Mutating an antibody Fv against a LuxR-type helix-turn-helix protein

The target is an HTH luxR-type domain-containing protein from Actinomycetota.

Target sequence: MTATEGRVAELAASGMINRDIAAALFVSPKTVEVHLSRIYRKLGIRSRAELYQAMQSRKSELDMSRQTPDVSGRRRL

Starting Fv, numbered sequentially along each chain: VH: EVQLQQSGPELVKPGASVKMSCKASGYDFTLYAINWVKQSHGKSLEWIGRIYPQFGIVFYNQKFKGKATLTVDKSSRTAHMELRSLTSADSALYFCVRGERNSGDYFDYWGQGTTVTVSS VL: DILLTQSPAILSVSPGERVSFSCRASQSIGKELHWYQQRTNGSPRLVIKYASTLESGIPSRFSGSGSGTDFTLSINSVESEDIADYYCQQSRSDPPTFGGGTKLEIK

A model of the two together, with the target as the first chain:
Amino acid sequence: MTATEGRVAELAASGMINRDIAAALFVSPKTVEVHLSRIYRKLGIRSRAELYQAMQSRKSELDMSRQTPDVSGRRRL
Amino acid sequence: EVQLQQSGPELVKPGASVKMSCKASGYDFTLYAINWVKQSHGKSLEWIGRIYPQFGIVFYNQKFKGKATLTVDKSSRTAHMELRSLTSADSALYFCVRGERNSGDYFDYWGQGTTVTVSS
Amino acid sequence: DILLTQSPAILSVSPGERVSFSCRASQSIGKELHWYQQRTNGSPRLVIKYASTLESGIPSRFSGSGSGTDFTLSINSVESEDIADYYCQQSRSDPPTFGGGTKLEIK
Repeated sequence: MTATEGRVAELAASGMINRDIAAALFVSPKTVEVHLSRIYRKLGIRSRAELYQAMQSRKSELDMSRQTPDVSGRRRL
Repeated sequence: EVQLQQSGPELVKPGASVKMSCKASGYDFTLYAINWVKQSHGKSLEWIGRIYPQFGIVFYNQKFKGKATLTVDKSSRTAHMELRSLTSADSALYFCVRGERNSGDYFDYWGQGTTVTVSS
Repeated sequence: DILLTQSPAILSVSPGERVSFSCRASQSIGKELHWYQQRTNGSPRLVIKYASTLESGIPSRFSGSGSGTDFTLSINSVESEDIADYYCQQSRSDPPTFGGGTKLEIK
């Protein structure tokens, strides 16, 4: 899984809807859909509901423990 | 059982600020957006914004940018809304609301509401 | 913003009668319309999602229909516990918006 795919998967698993993910990452909603489809195939899952369980088992492998990239670039918490 | 417990009523003067709280229980706080909704005296409902607790990412209704600030404290499972520069137009009932996990399309659990009264 | 217009403002009916609530959107929203009930001094409660899907725990006398711009919530035999304000809400685009509400009264 690429770093970009890892970021999309993390935001999606946190309950973030596709258009909000797109806004946070400065990409189109279609780009987010494409990434999610690729993520589902790579993780062997069929749906978003399965995603956060799959992310828990891969969390340490994806270097996602590094600080979250400044996803908005404009605003933090 | 899912609950959103809101802080008590606020009586404040024009020009002041108020910060209200919404404590979540009965579910994983980090997996759902918390939305805020204003109900005015005429009973009209307006969406203020939503916050995603995991990373504190916020989306506002343009009408409420500069008026409302949404934050969360993950450790206490509490969402906050601050309203600034209060006027009589801000007197209303304010709800915190959980959005549906996958889509966010509808609001399945509502807090009991916090009444804000701005008196001159 | 998508405007939702609810009519009438007040519905007054006798117990056991059928009642219908109207919600009209200013542009097509597909089936992305949801209905809430709010009793006096209470919080809104989800009744219908996606125009016609009944929320778990809601009595079967409630039903919803419509797509595009015209939507209807119906109660086929009104009971006293149904006295409330009813709101529609769209999720097609941000910001989510609500109708102005319809008050149900029992004669």

The structures and binding effects described here are computed, so they are plausible estimates and have not been measured.

Trial 1 combines VH Y52F, VH F55N and VL S91T, and ranks far worse than its parent, the starting design. In the parent, VH Y52 in CDR-H2 lies against target G15, M16 and D20 and hydrogen-bonds to D20. VH F55 rests on target L11, and VL S91 in CDR-L3 grazes target R19. The variant has no reliable pose. Phenylalanine lacks the tyrosine hydroxyl and asparagine is a poor partner for leucine, so either loss could be responsible.

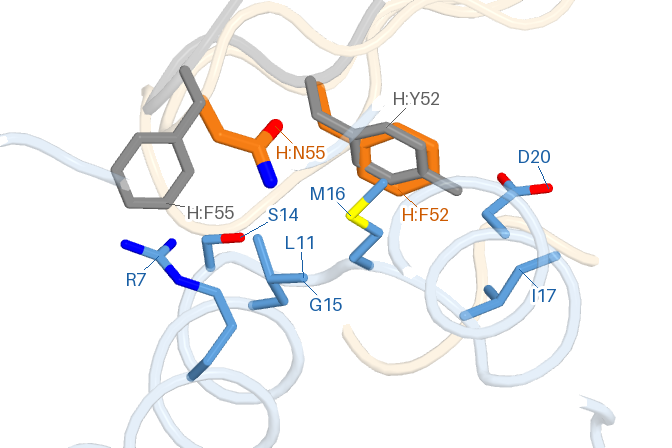
VH Y52F and F55N overlaid on the parent's pose near target L11, M16 and D20, with old side chains gray, new ones orange and target residues blue. Here and below, any dashes link polar atoms that lie close in one sampled model; the text counts only contacts that most of the models share.

Trial 2, VH F55M with VL D94L, is disfavored by the calculation, and the model cannot place the variant with confidence. Methionine replaces the flat ring on target L11 with a flexible chain. In CDR-L3, leucine cannot form the salt bridge that VL D94 makes with target R19. Removing the aspartate also removes a like charge near target D20, but any relief is evidently insufficient.

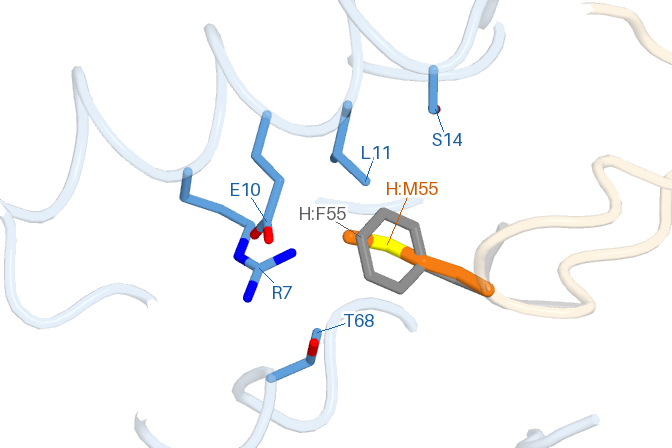
VH F55M overlaid on the parent's pose near target E10, L11 and S14.

In trial 3, VH Y52I and VH R101G together rank far lower than the parent, again without a dependable pose. Isoleucine offers neither the ring that covers target G15 and M16 nor a hydrogen bond to target D20. Glycine removes the CDR-H3 side chain that leans on the target's own Y52. This trial alone cannot separate the two effects.

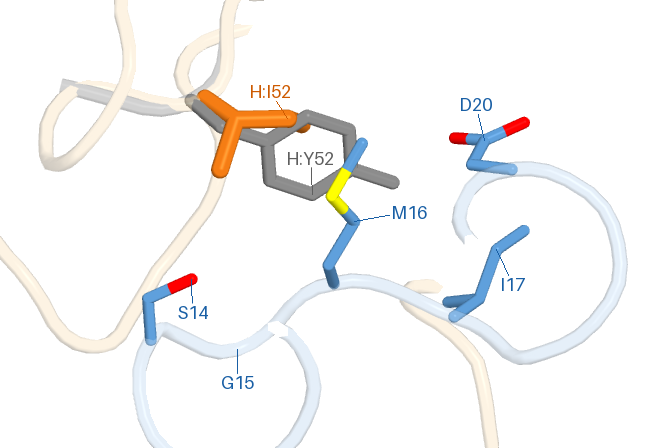
VH Y52I overlaid on the parent's pose near target G15, M16 and D20.

Trial 4 pairs VH L31V with VH R101G and ranks better, becoming the new parent. In CDR-H1, the leucine only skims target A13, S14 and G15, whereas the valine packs against target Y52. VH G101 gives up the arginine's contact with that tyrosine and lies lightly against target I17 and R48. New hydrogen bonds join the backbones of VH N102 and target N18, and link the backbones of VH S103 and VL S91 to target R19. Removing a bulky cation near the target's arginines may let CDR-H3 settle, although neither mutation is tested alone. Since R101G is tolerated here, Y52I is the likelier cause of the loss in trial 3.

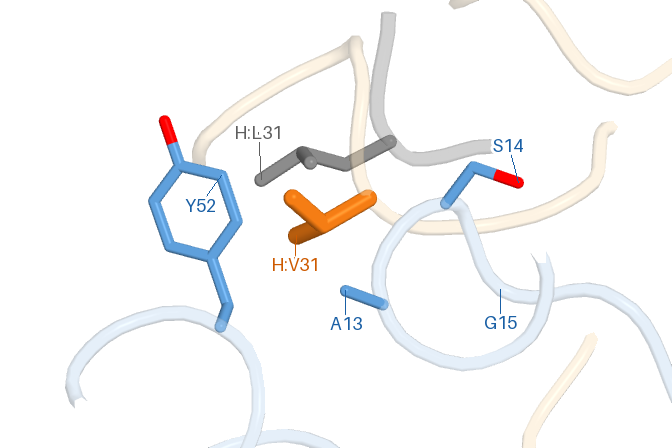
VH L31V beside target A13, S14, G15 and Y52.

Trial 5 makes the single mutation VH R50E, which the calculation strongly disfavors. The CDR-H2 arginine forms a salt bridge with target D20, while sitting close to the like charge of target R19. Glutamate might complement R19, but it would face D20 with another negative charge, and no convincing pose emerges. Pairing with D20 appears to matter more.

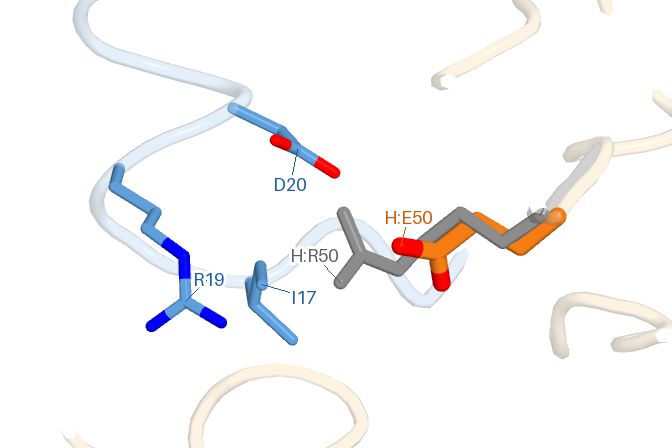
VH R50E overlaid on the parent's pose near target I17, R19 and D20.

With VH N102D, trial 6 ranks about level with the parent, which is retained. Both residues make backbone hydrogen bonds with target N18 and R48, and the side-chain hydrogen bond to R48 becomes a salt bridge. The added attraction may be offset by the cost of stripping water from a charged group.

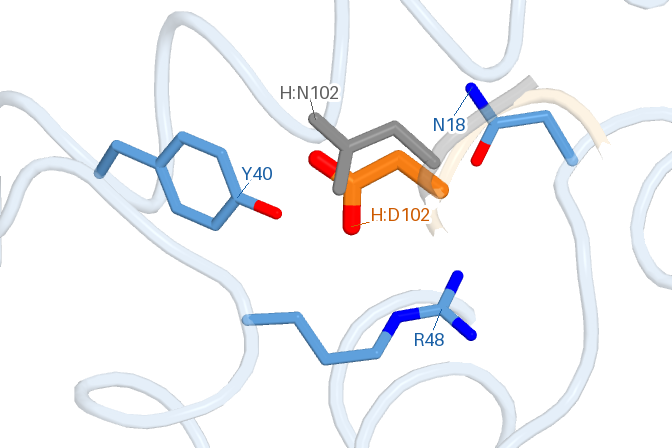
VH N102D beside target N18, Y40 and R48.

Trial 7 introduces VL P96E and ranks higher, so the mutation is carried forward. The CDR-L3 proline makes no lasting contact with the target, while the glutamate forms a salt bridge with target R19. Because this is the only change, the gain belongs to it, probably because it supplies an opposite charge without sacrificing an existing contact.

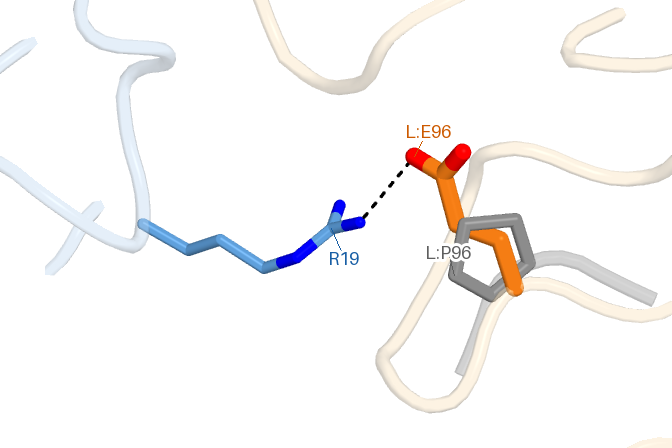
VL P96E beside target R19.

Trial 8, VH D28F with VL S93Y, ranks worse. In CDR-H1, a hydrogen bond from VH D28 to target Y52 gives way to packing by the phenylalanine. VL residue 93 only brushes target R19, whether serine or tyrosine. Elsewhere, the VH N102 backbone gains a hydrogen bond to target N18, and VH D105 a salt bridge with target R48. These contacts do not explain the decline.

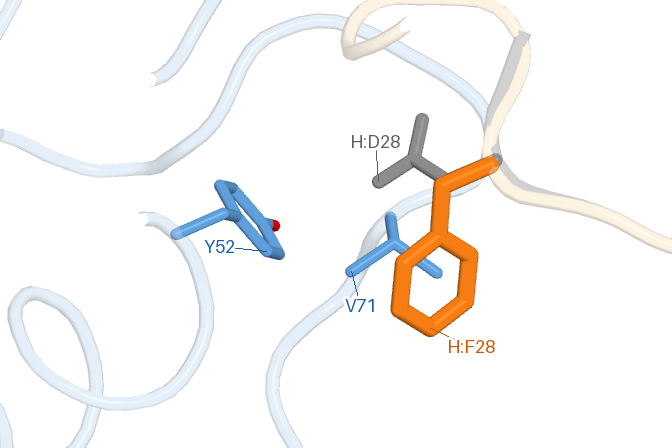
VH D28F near target Y52 and V71, with the parent overlaid on the variant's pose.

In trial 9, VH R50F ranks far below the parent and leaves the binding pose uncertain. The arginine packs against target I17 as well as pairing with target D20. A phenyl ring could in principle suit the isoleucine, but offers nothing to the aspartate. Together with R50E, this suggests that the position needs its positive charge.

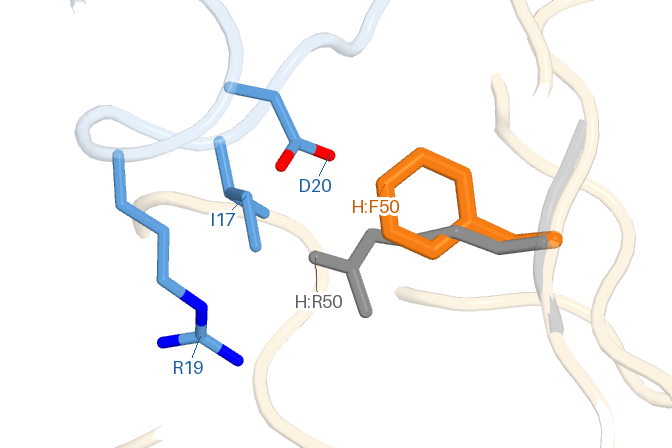
VH R50F overlaid on the parent's pose near target I17, R19 and D20.

Trial 10 combines VH D28I with VH N102D and is favored by the calculation, so both enter the parent. VH I28 packs against target Y52 in place of the aspartate's hydrogen bond. VH D102 keeps the backbone pairing with target N18 and engages target R48 through a salt bridge and a backbone hydrogen bond. N102D alone is neutral in an earlier parent, which points to D28I or to the combination. Packing on target Y52 cannot be the whole explanation, since VH F28 does that too in trial 8.

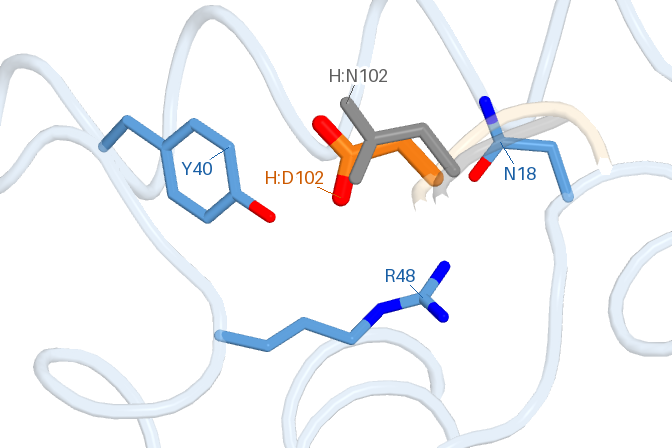
VH N102D beside target N18, Y40 and R48.

Trial 11 makes VH T30N, S103L and G104Q, and ranks much worse. At VH position 30, light contact with target A13 and S14 shrinks to S14 alone. VH L103 loses the serine's backbone hydrogen bond to target R19 and only grazes target I17 and R48. VH Q104 and VH F59 gain packing on target G15 and M16, respectively. However, VH G101 loses a backbone hydrogen bond to target R48, and VH D102 loses both its backbone pairing with target N18 and its salt bridge with R48. The two larger side chains plausibly push CDR-H3 out of position.

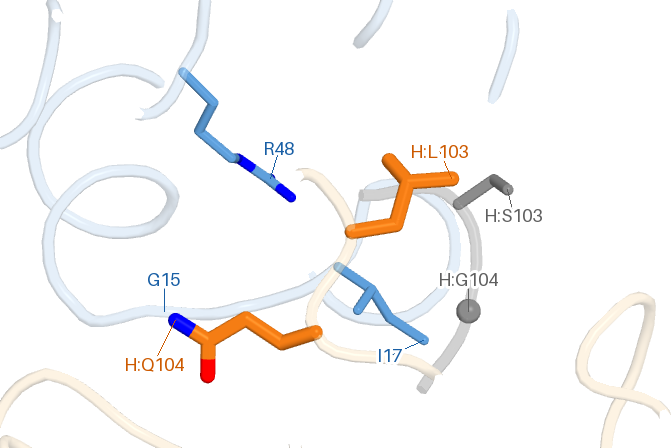
VH S103L and G104Q near target G15, I17 and R48, with the parent overlaid on the variant's pose.

Trial 12 brings together VH Y32H, A33G and D105E, and ranks higher, giving a new parent. In CDR-H1, histidine keeps the tyrosine's slight contact with target S14 and G15, and position 33 has no persistent contact before or after. In CDR-H3, VH E105 packs against target I17, which the shorter aspartate hardly reaches. The extra methylene may help, but the three mutations share the credit. The gain comes despite the loss of the backbone hydrogen bond from VH G101 to target R48.

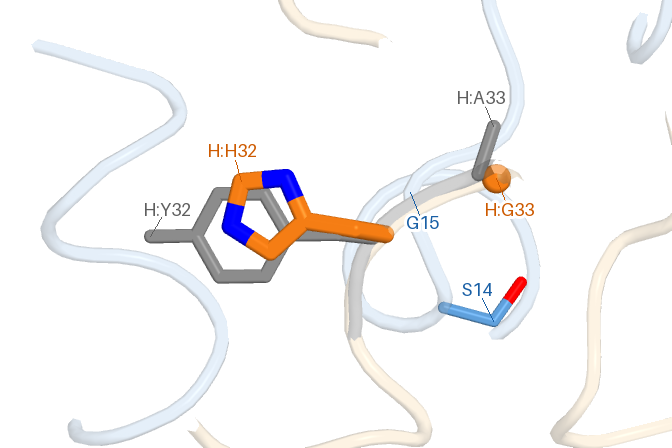
VH Y32H and A33G near target S14 and G15.

In trial 13, VH Y52D with VH G101A is heavily disfavored, and no trustworthy pose is found. In the parent, VH Y52 covers target G15, M16 and D20 and hydrogen-bonds to both D20 and the backbone of target I17. Aspartate removes the ring and puts a negative charge near D20. The alanine may also crowd target I17 and R48, but the result matches the other variants lacking this tyrosine.

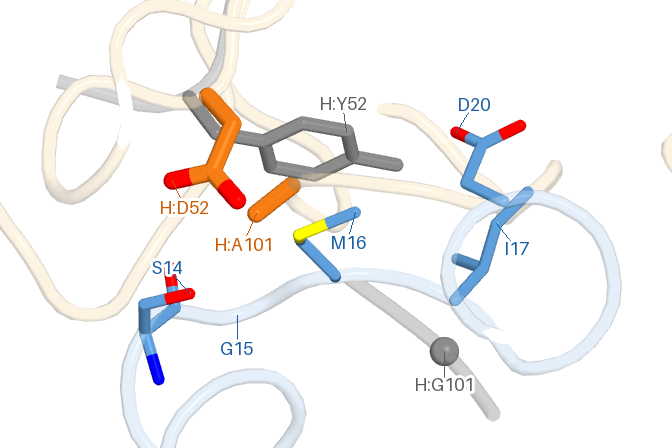
VH Y52D and G101A overlaid on the parent's pose near target G15, M16, I17 and D20.

Trial 14, VH T30G with VH S103G, ranks lower than the parent. VH G103 preserves the backbone hydrogen bond to target R19, and VH G30 loses only a faint contact with target A13. Such small changes say little about the cause. One possibility is that the glycines loosen the loops, making the bound shape more costly to adopt.

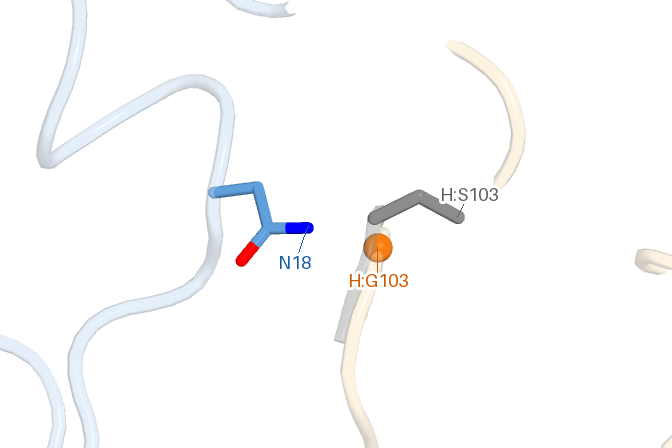
VH S103G near target N18.

Trial 15 tests VH V31A with VH S103T and leaves the ranking essentially unchanged, so the parent stands. Alanine still packs against target Y52, and threonine keeps the backbone hydrogen bond to target R19. Both positions seem to accept these modest changes in size.

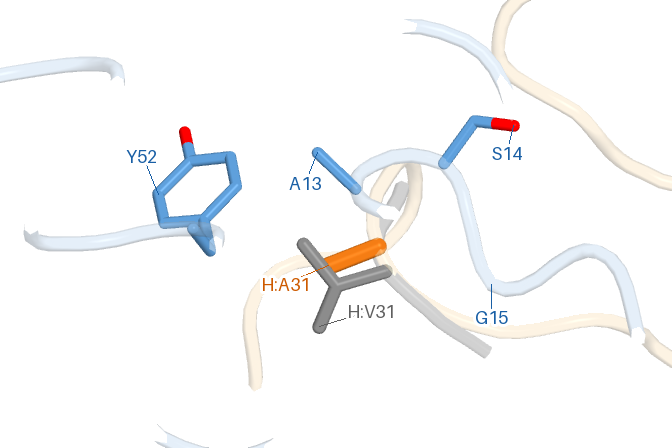
VH V31A beside target A13, S14, G15 and Y52.

The best design is the one from trial 12, carrying VH D28I, L31V, Y32H, A33G, R101G, N102D and D105E, together with VL P96E. It ranks far better than the starting design, and its interface is predicted with confidence.

Final Fv: VH: EVQLQQSGPELVKPGASVKMSCKASGYIFTVHGINWVKQSHGKSLEWIGRIYPQFGIVFYNQKFKGKATLTVDKSSRTAHMELRSLTSADSALYFCVRGEGDSGEYFDYWGQGTTVTVSS VL: DILLTQSPAILSVSPGERVSFSCRASQSIGKELHWYQQRTNGSPRLVIKYASTLESGIPSRFSGSGSGTDFTLSINSVESEDIADYYCQQSRSDPETFGGGTKLEIK

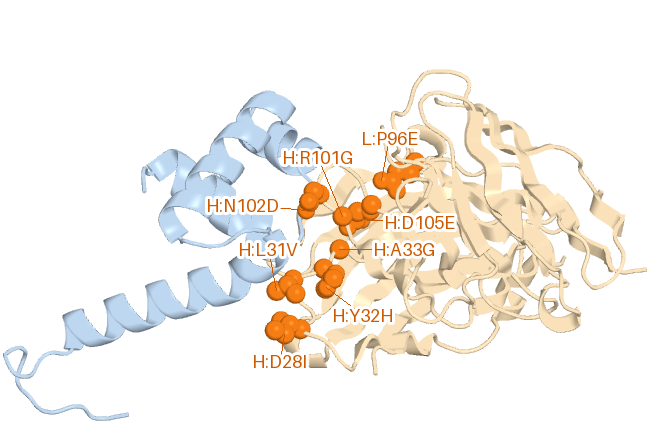
The whole final complex, with the target pale blue, the binder pale orange and side chains that differ from the start as orange spheres.

Against this target, the predictions favor a binder that complements the neighboring charges of R19 and D20. Target D20 is best met by arginine at VH 50 and a hydrogen-bonding tyrosine at VH 52, which also covers target G15 and M16. Target R19 takes acidic side chains at VL 94 and 96, along with backbone hydrogen bonds from VH S103, VL S91 and VL R92. Hydrophobic packing surrounds this center, with VH F55 on target E10, L11 and S14, VH I57 and F59 on target M16, and the aliphatic VH I28 and V31 on target Y52.

In CDR-H3, the favored design has glycine at VH 101 and 104, aspartate or asparagine at 102 to meet target N18 and R48, a small hydroxyl-bearing residue at 103, and glutamate at 105 against target I17. The calculations argue most directly against an acidic or aromatic replacement for VH R50. On the evidence of combined mutations, they also discourage replacing VH Y52, VH F55, VH T30 or VL D94, and adding bulk at VH 103 and 104.